A phenylalanine on one of the target's helices, surrounded by side chains from the binder, is the landmark of this site. The target is a C-GCAxxG-C-C family protein, and the design is a 94-residue minibinder. All structures and binding outcomes here are computed predictions; none is measured.

Target: MDNISKAVELFERRFVCSQAVLAAFAEQFGITEKQALQIGACFGGGMSKGEVCGACTGALMVLGLKYGQFDENDIDSRTRGHEIAVLFLEEFKKRKGSYICRDLLGCDLGNEEGKKFARANGLFGKICPNMVRAAAEIVSEILENDD

Starting design: SKEEDKKLEKLAEEVEANFDAALQFMREGIASPKPNSKEENDKVLKFLQNIDKASDFYRKKGNKKKHRKFVDLSAEYMKVPQAYFKKQYELALQ

Backbone model:
Amino acid sequence: MDNISKAVELFERRFVCSQAVLAAFAEQFGITEKQALQIGACFGGGMSKGEVCGACTGALMVLGLKYGQFDENDIDSRTRGHEIAVLFLEEFKKRKGSYICRDLLGCDLGNEEGKKFARANGLFGKICPNMVRAAAEIVSEILENDD
Amino acid sequence: SKEEDKKLEKLAEEVEANFDAALQFMREGIASPKPNSKEENDKVLKFLQNIDKASDFYRKKGNKKKHRKFVDLSAEYMKVPQAYFKKQYELALQ
């Protein structure tokens, strides 16, 4: 199963978007699926406030595992990490119109009225797999282009 | 399987053939002063799912040209459901 299909499958198994994207790429970066799921757990529903889409935060965490600064003296990797994050977000926005959860759904999962509307219409379950797939595809494209 | 491939190829053709009608359906829902039914909202969501299935099918087949085509259709389509469901949400709050 490729990483993109795995991300969607994890989301369909009732993990949140950020868990799904991060855990789908975990193996190639030497972290366990359990660790990736736990790290990603608090970013769903736009960090519970309808803010940045969990598929995007999960993708940014994957990119951080590849490009993120870990050495305090490595300023070039900090700059590269910021550039990669912008590249991802601009491409995601180009494909989906926004990287903000409440924009993507048309309602705000951060309040009860928005949650009720989304539940009644199945918005989370039917829209967010498309977001998860797009985020995983963009991550894969970025990783492949760097090789 | 070859049978599954035929079904997905037909789905992709139907997405292309019905794309403009699907956009128009959403625009009519945005313009309407009354909320659409659950069945009508499900139709909007189903079409998005079908674009996604077509895109993923060609990605897995390694057909980069067709995959890009459906990525672009999804991008064009996706902007309208955001406005559509925002309008349906606003009507529901009235």

The binder's third helix runs from target Arg95 and Lys96 to that phenylalanine, Phe117. Its second helix covers target Leu123 and Ile127 and reaches a charged patch around Arg133 and Glu137. Below, Asp2, Ile4, Ser5 and all residues from Lys94 onward belong to the target, and the rest to the binder. Each mutant is built on and compared with the current lead, initially the starting design.

D52E+D56F+S74N is predicted to impair binding severely. In the current lead, binder Asp52 and Asp56 on helix 2 form salt bridges with Arg133, while Ser74 on helix 3 hydrogen-bonds to Lys96. The mutant cannot be placed reliably on the target. Lengthening one acid and removing the other may disrupt the pairing with Arg133, but no change is isolated.

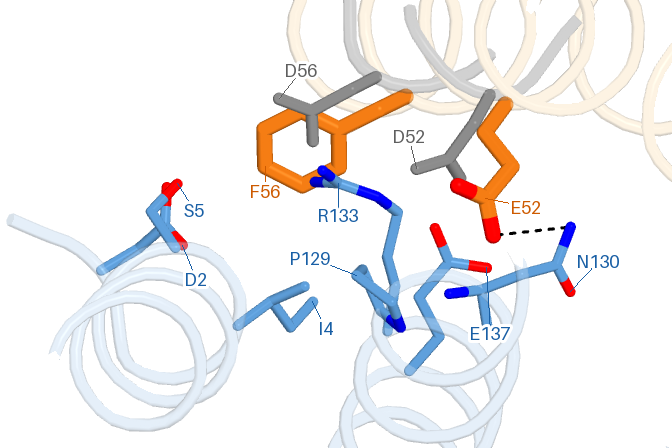
D52E and D56F near target Asn130, Arg133 and Glu137, with old side chains gray, new ones orange and target residues blue. Dashes in these pictures mark polar contacts in a single prediction; the text follows the consensus of the predictions, so the two can differ.

D52N+Y89I is also predicted to impair binding greatly. Asparagine removes the charge that pairs with Arg133. Isoleucine replaces a helix 3 tyrosine that lies against Cys107, Glu113, Gly114 and Phe117 and hydrogen-bonds to the Gly114 backbone. Either loss could matter, and the modelled complex is too uncertain to show new contacts.

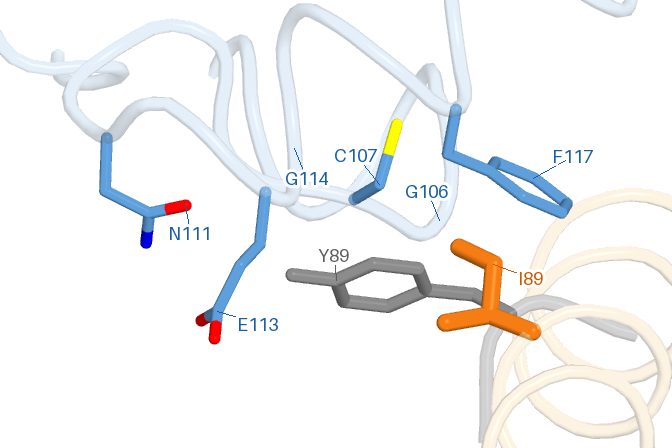
Y89I overlaid on the earlier design's pose, near target Cys107, Glu113, Gly114 and Phe117.

P81L+Q88Y is predicted to improve binding greatly, and the mutant becomes the current lead. Binder Pro81 has no consistent target contact, whereas leucine reaches Ile127. Tyr88 meets Phe117 as glutamine does, and the hydrogen bond from binder Asn41 to Asn121 disappears. Added hydrophobic contact and removal of a proline from helix 3 are plausible benefits, though the two changes are not separated.

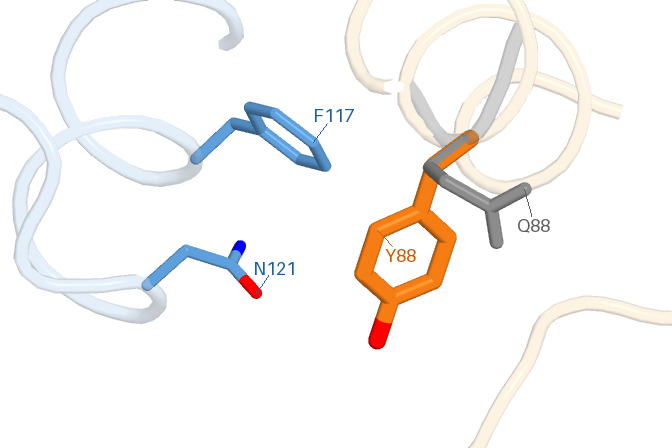
Q88Y beside target Phe117 and Asn121.

R59K+A75K+L93I is predicted to impair binding sharply. Binder Arg59 on helix 2 forms salt bridges with Asp2 and Glu137 and rests against Ile4, but lysine only grazes Ile4 and Glu137. Positions 75 and 93 keep their respective contacts with Arg95 and Glu113, while binder His67 and Tyr89 lose hydrogen bonds. Arginine's broad guanidinium group may span partners that lysine cannot.

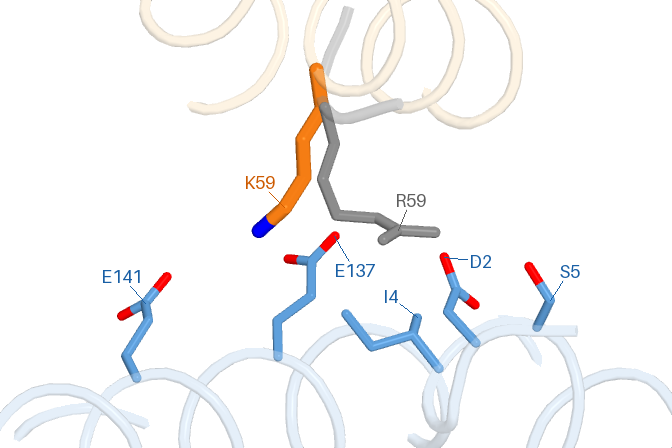
R59K among target Asp2, Ile4, Ser5 and Glu137.

A large impairment of binding is predicted for R59A+Q82R+Y88R. Alanine gives up all the contacts of binder Arg59. On helix 3, Arg82 hydrogen-bonds to the backbone of Asp103, where glutamine uses that of Lys96, and Arg88 stays against Phe117. New hydrogen bonds to Asn121 apparently do not compensate, and the emptied position 59 is a likely contributor.

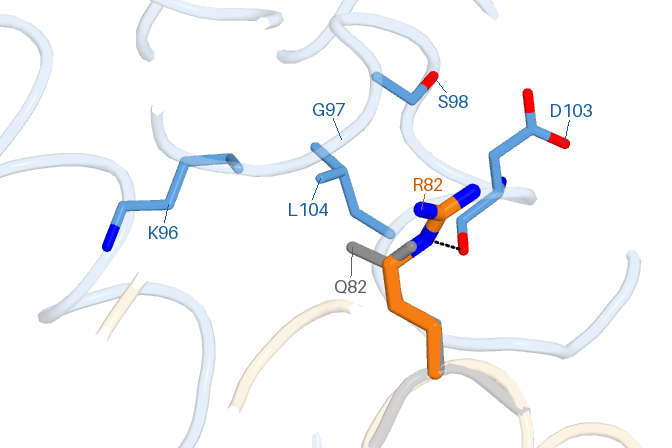
Q82R beside target Lys96, Gly97, Asp103 and Leu104.

S55K+H67W+Q82M is predicted to improve binding, and all three changes are carried forward. Lys55 on helix 2 forms a salt bridge with Glu137, which serine hardly reaches, although it also approaches the like-charged Arg133. Trp67 loses histidine's hydrogen bond to Glu137 and makes only light contact. Met82 gives up the Lys96 backbone bond and lies along Gly97, Asp103 and Leu104. The gain cannot be assigned to any one change.

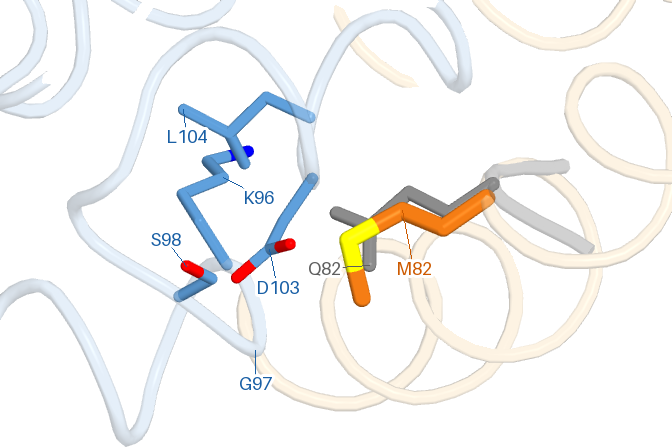
Q82M with target Lys96, Gly97, Asp103 and Leu104.

With R59E+V71E, predicted binding is greatly impaired. In the current lead, binder Arg59 pairs with Asp2, hydrogen-bonds to Ser5 and contacts Ile4 and Glu137. Glutamate loses these interactions, while Glu71 retains valine's contact with Arg95. Both new acids sit near Glu137, so repulsion probably adds to the cost.

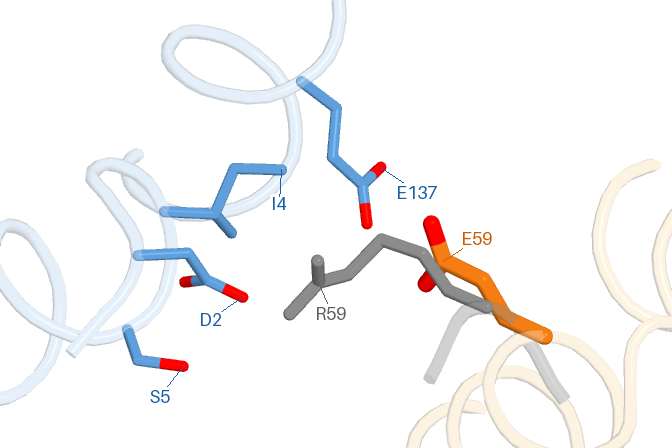
R59E near target Asp2, Ile4, Ser5 and Glu137.

K55S+L81V leaves predicted binding about the same, and the current lead stands. Serine drops both the salt bridge to Glu137 and the close approach to Arg133, effects that may offset each other. Valine only brushes Ile127. Unless the changes mask one another, neither binder Lys55 nor the full reach of Leu81 is essential.

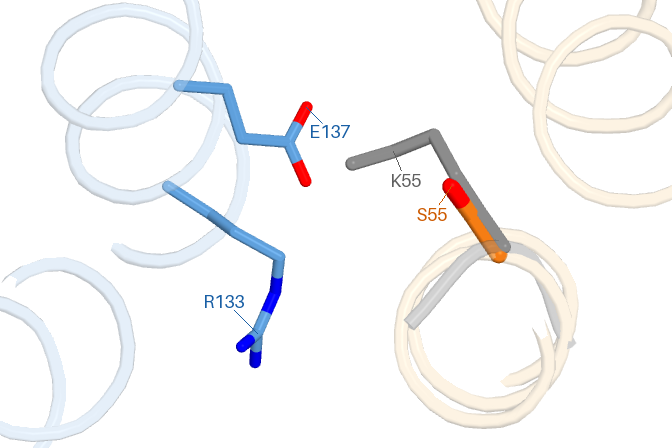
K55S beside target Arg133 and Glu137.

D42T+D52K is predicted to impair binding severely. The changes remove two helix 2 acids, Asp42 paired with Lys126 and Asp52 paired with Arg133, and no dependable binding arrangement emerges. A lysine facing Arg133 would be expected to repel it, and every mutant so far that replaces Asp52 fares badly.

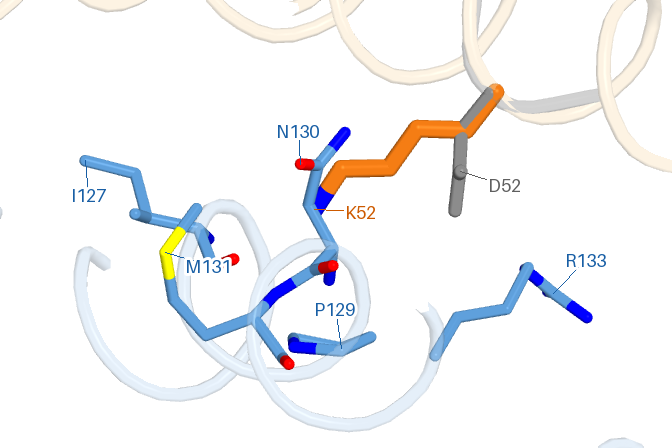
D52K overlaid on the earlier design's pose, near target Asn130 and Arg133.

For L48F+K86E, the prediction is a large impairment of binding. Binder Leu48 on helix 2 sits against Ile127 and Asn130, and Lys86 on helix 3 against Gly106. The mutant's placement is uncertain, so contacts cannot show whether the added bulk, the charge reversal or their combination is responsible.

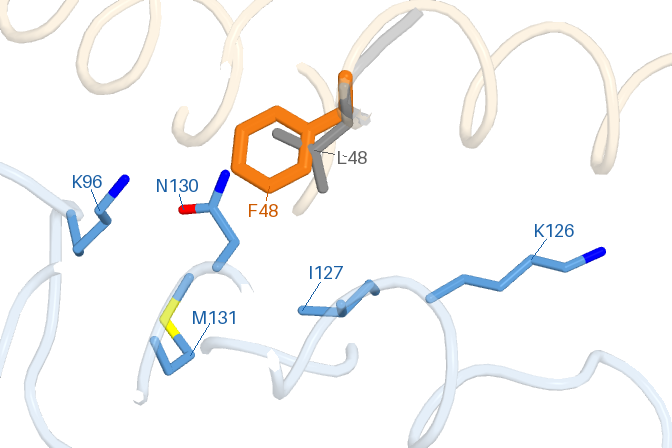
L48F overlaid on the earlier design's pose, near target Ile127, Asn130 and Met131.

R68A+S74A+F85P is predicted to impair binding greatly. The alanines remove a positive charge near Arg95 and the hydrogen bond to Lys96, while proline replaces a ring that contacts Phe117 and Leu123. No reliable complex results. Proline could both distort helix 3 and leave that hydrophobic surface uncovered, although its effect is not isolated.

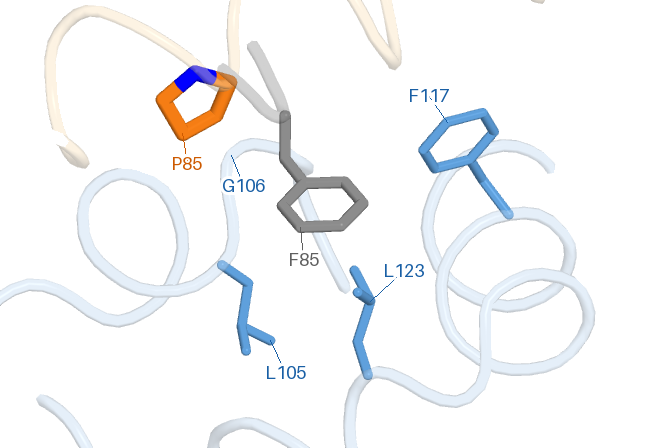
F85P beside target Leu105, Gly106, Phe117 and Leu123.

D42E+R59K is predicted to impair binding strongly, even though both charges are conserved. Glu42 fails to keep the salt bridge to Lys126, and Lys59 loses the links to Asp2 and Ser5. Binder Asp52 also loses packing against Asn130 and Arg133. Side-chain shape seems to matter here as well as charge.

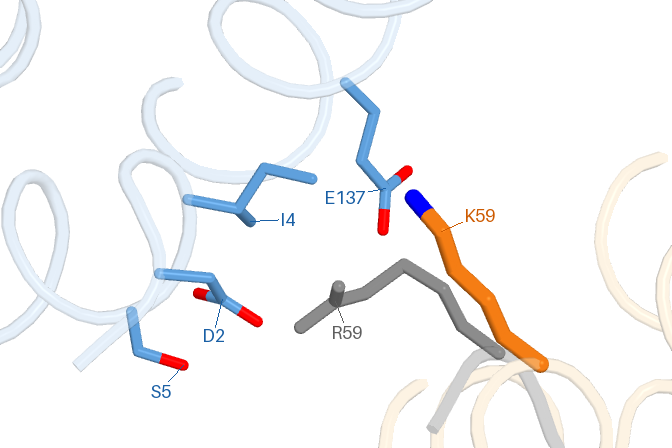
R59K with target Asp2, Ile4, Ser5 and Glu137.

R68Y+S74T is predicted to impair binding, though less severely. Tyr68 replaces a like-charge approach to Arg95 with a hydrogen bond to Glu141, which looks favorable. Thr74, however, loses serine's hydrogen bond to Lys96 and only skims the target. That loss may outweigh the new bond.

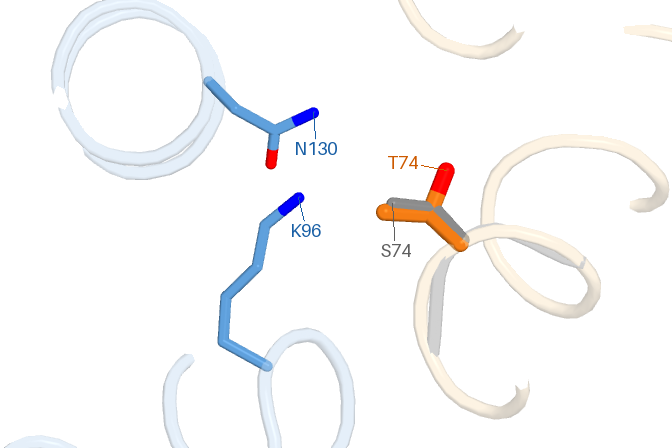
S74T near target Lys96 and Asn130.

S74D+Y88Q is predicted to improve binding, making this mutant the current lead. Asp74 turns the hydrogen bond with Lys96 into a salt bridge and adds a hydrogen bond to Asn130. Position 88 returns to its original glutamine and still contacts Phe117. The new charge pair is the likelier source of the gain, and the tyrosine appears dispensable.

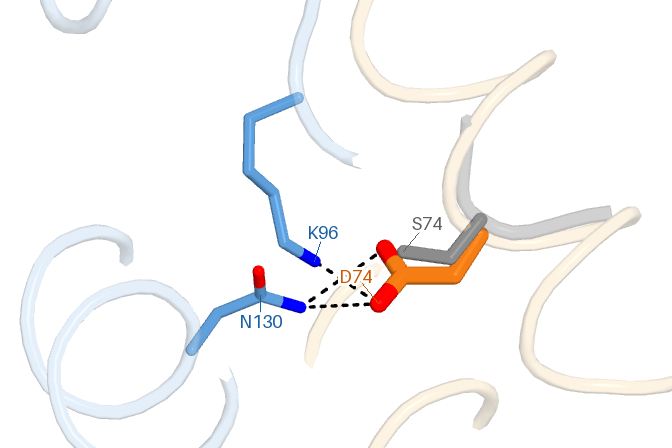
S74D with target Lys96 and Asn130.

L48F+F85W+A92T has little net effect on predicted binding and is not kept. Phe48 retains leucine's contacts with Ile127 and Asn130, Trp85 covers Phe117 and Leu123 while extending to Asn121, and Thr92 stays against Phe117. Because phenylalanine is tolerated at position 48 here, suspicion for the L48F+K86E result shifts toward K86E, although the backgrounds differ.

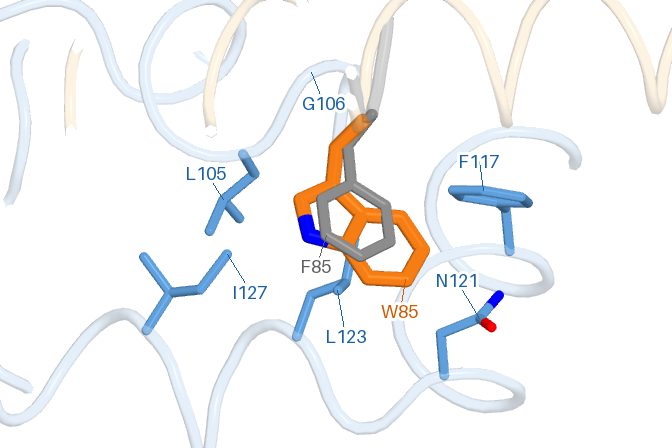
F85W among target Phe117, Asn121, Leu123 and Ile127.

With D42E+A75L, predicted binding is essentially unchanged, so the current lead stays. Glu42 again loses the salt bridge to Lys126, while Leu75 spreads from alanine's contact with Arg95 to Lys94 and Lys96. These effects may cancel or both be small. This suggests that R59K is the more damaging half of D42E+R59K.

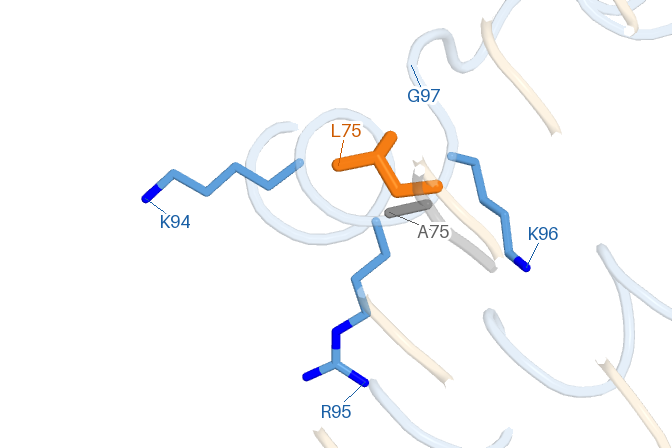
A75L beside target Lys94, Arg95 and Lys96.

D74I+M82Q+A92R is predicted to impair binding. Isoleucine cannot reproduce aspartate's polar bonds to Lys96 and Asn130 and makes only glancing contact. Gln82 restores its hydrogen bond to the Lys96 backbone, Arg92 remains on Phe117, and binder Asp42 loses its salt bridge. The result fits a preference for aspartate at position 74 without isolating it.

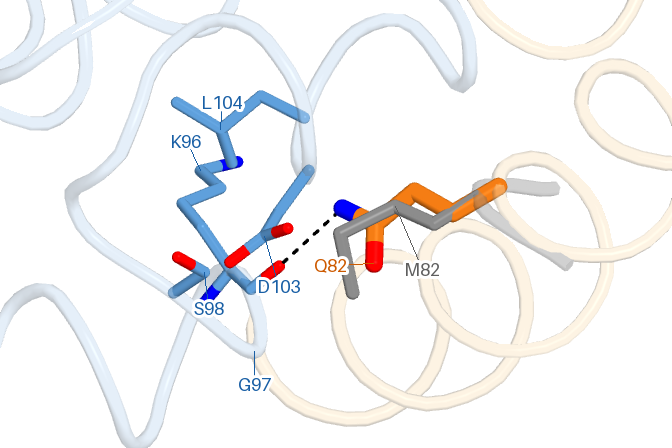
M82Q near target Lys96, Gly97, Asp103 and Leu104.

Impaired binding is also predicted for L48R+F85M. Arg48 hydrogen-bonds to Asn130 but leaves Ile127 and brings positive charge near Lys96. Met85 keeps Phe117 but loses Leu123, and binder Leu81 also parts from Ile127. Poorer coverage of this hydrophobic patch is a reasonable explanation.

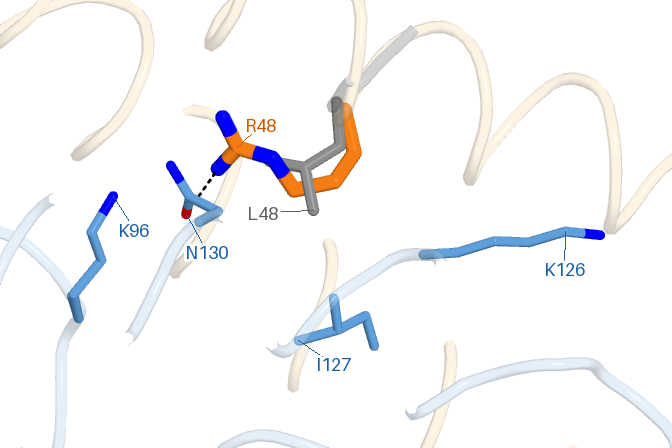
L48R among target Lys96, Lys126, Ile127 and Asn130.

The best design overall is the one produced by S74D+Y88Q. It differs from the start by S55K+H67W+S74D+P81L+Q82M, which together are predicted to improve binding greatly, and its interface is modelled with confidence.

Final design: SKEEDKKLEKLAEEVEANFDAALQFMREGIASPKPNSKEENDKVLKFLQNIDKAKDFYRKKGNKKKWRKFVDLDAEYMKVLMAYFKKQYELALQ

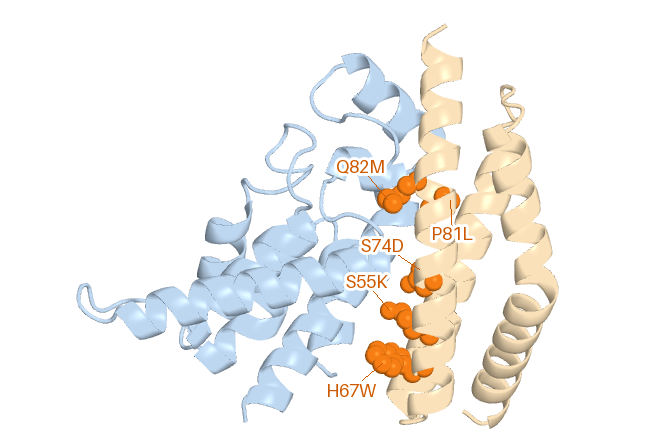
The final complex, with the target pale blue, the binder pale orange and side chains that differ from the start as orange spheres.

The predictions favor a binder that covers the target's hydrophobic patch and matches the charges beside it. Nonpolar side chains at binder positions 45, 48 and 81 meet Ile127, an aromatic ring at 85 spans Phe117 and Leu123, and Tyr89 combines ring contact with hydrogen bonds to Asn111 and the Gly114 backbone. Methionine at 82 suits the surface around Leu104, while positions 55, 75, 88 and 92 appear to allow some variation. The favored charged residues are aspartates at 52 and 56 for Arg133, aspartate at 74 for Lys96 and Asn130, and arginine at 59 for Asp2, Ser5 and Glu137.

Because every mutant combines changes, these preferences remain inferences. The predictions argue against replacing binder Asp52 or Arg59, even with a residue of the same charge, and against removing Tyr89. They also disfavor new acids near Glu137 or at position 86, a positive charge at 48, β-branched side chains at 74, and proline in the contacting stretch of helix 3.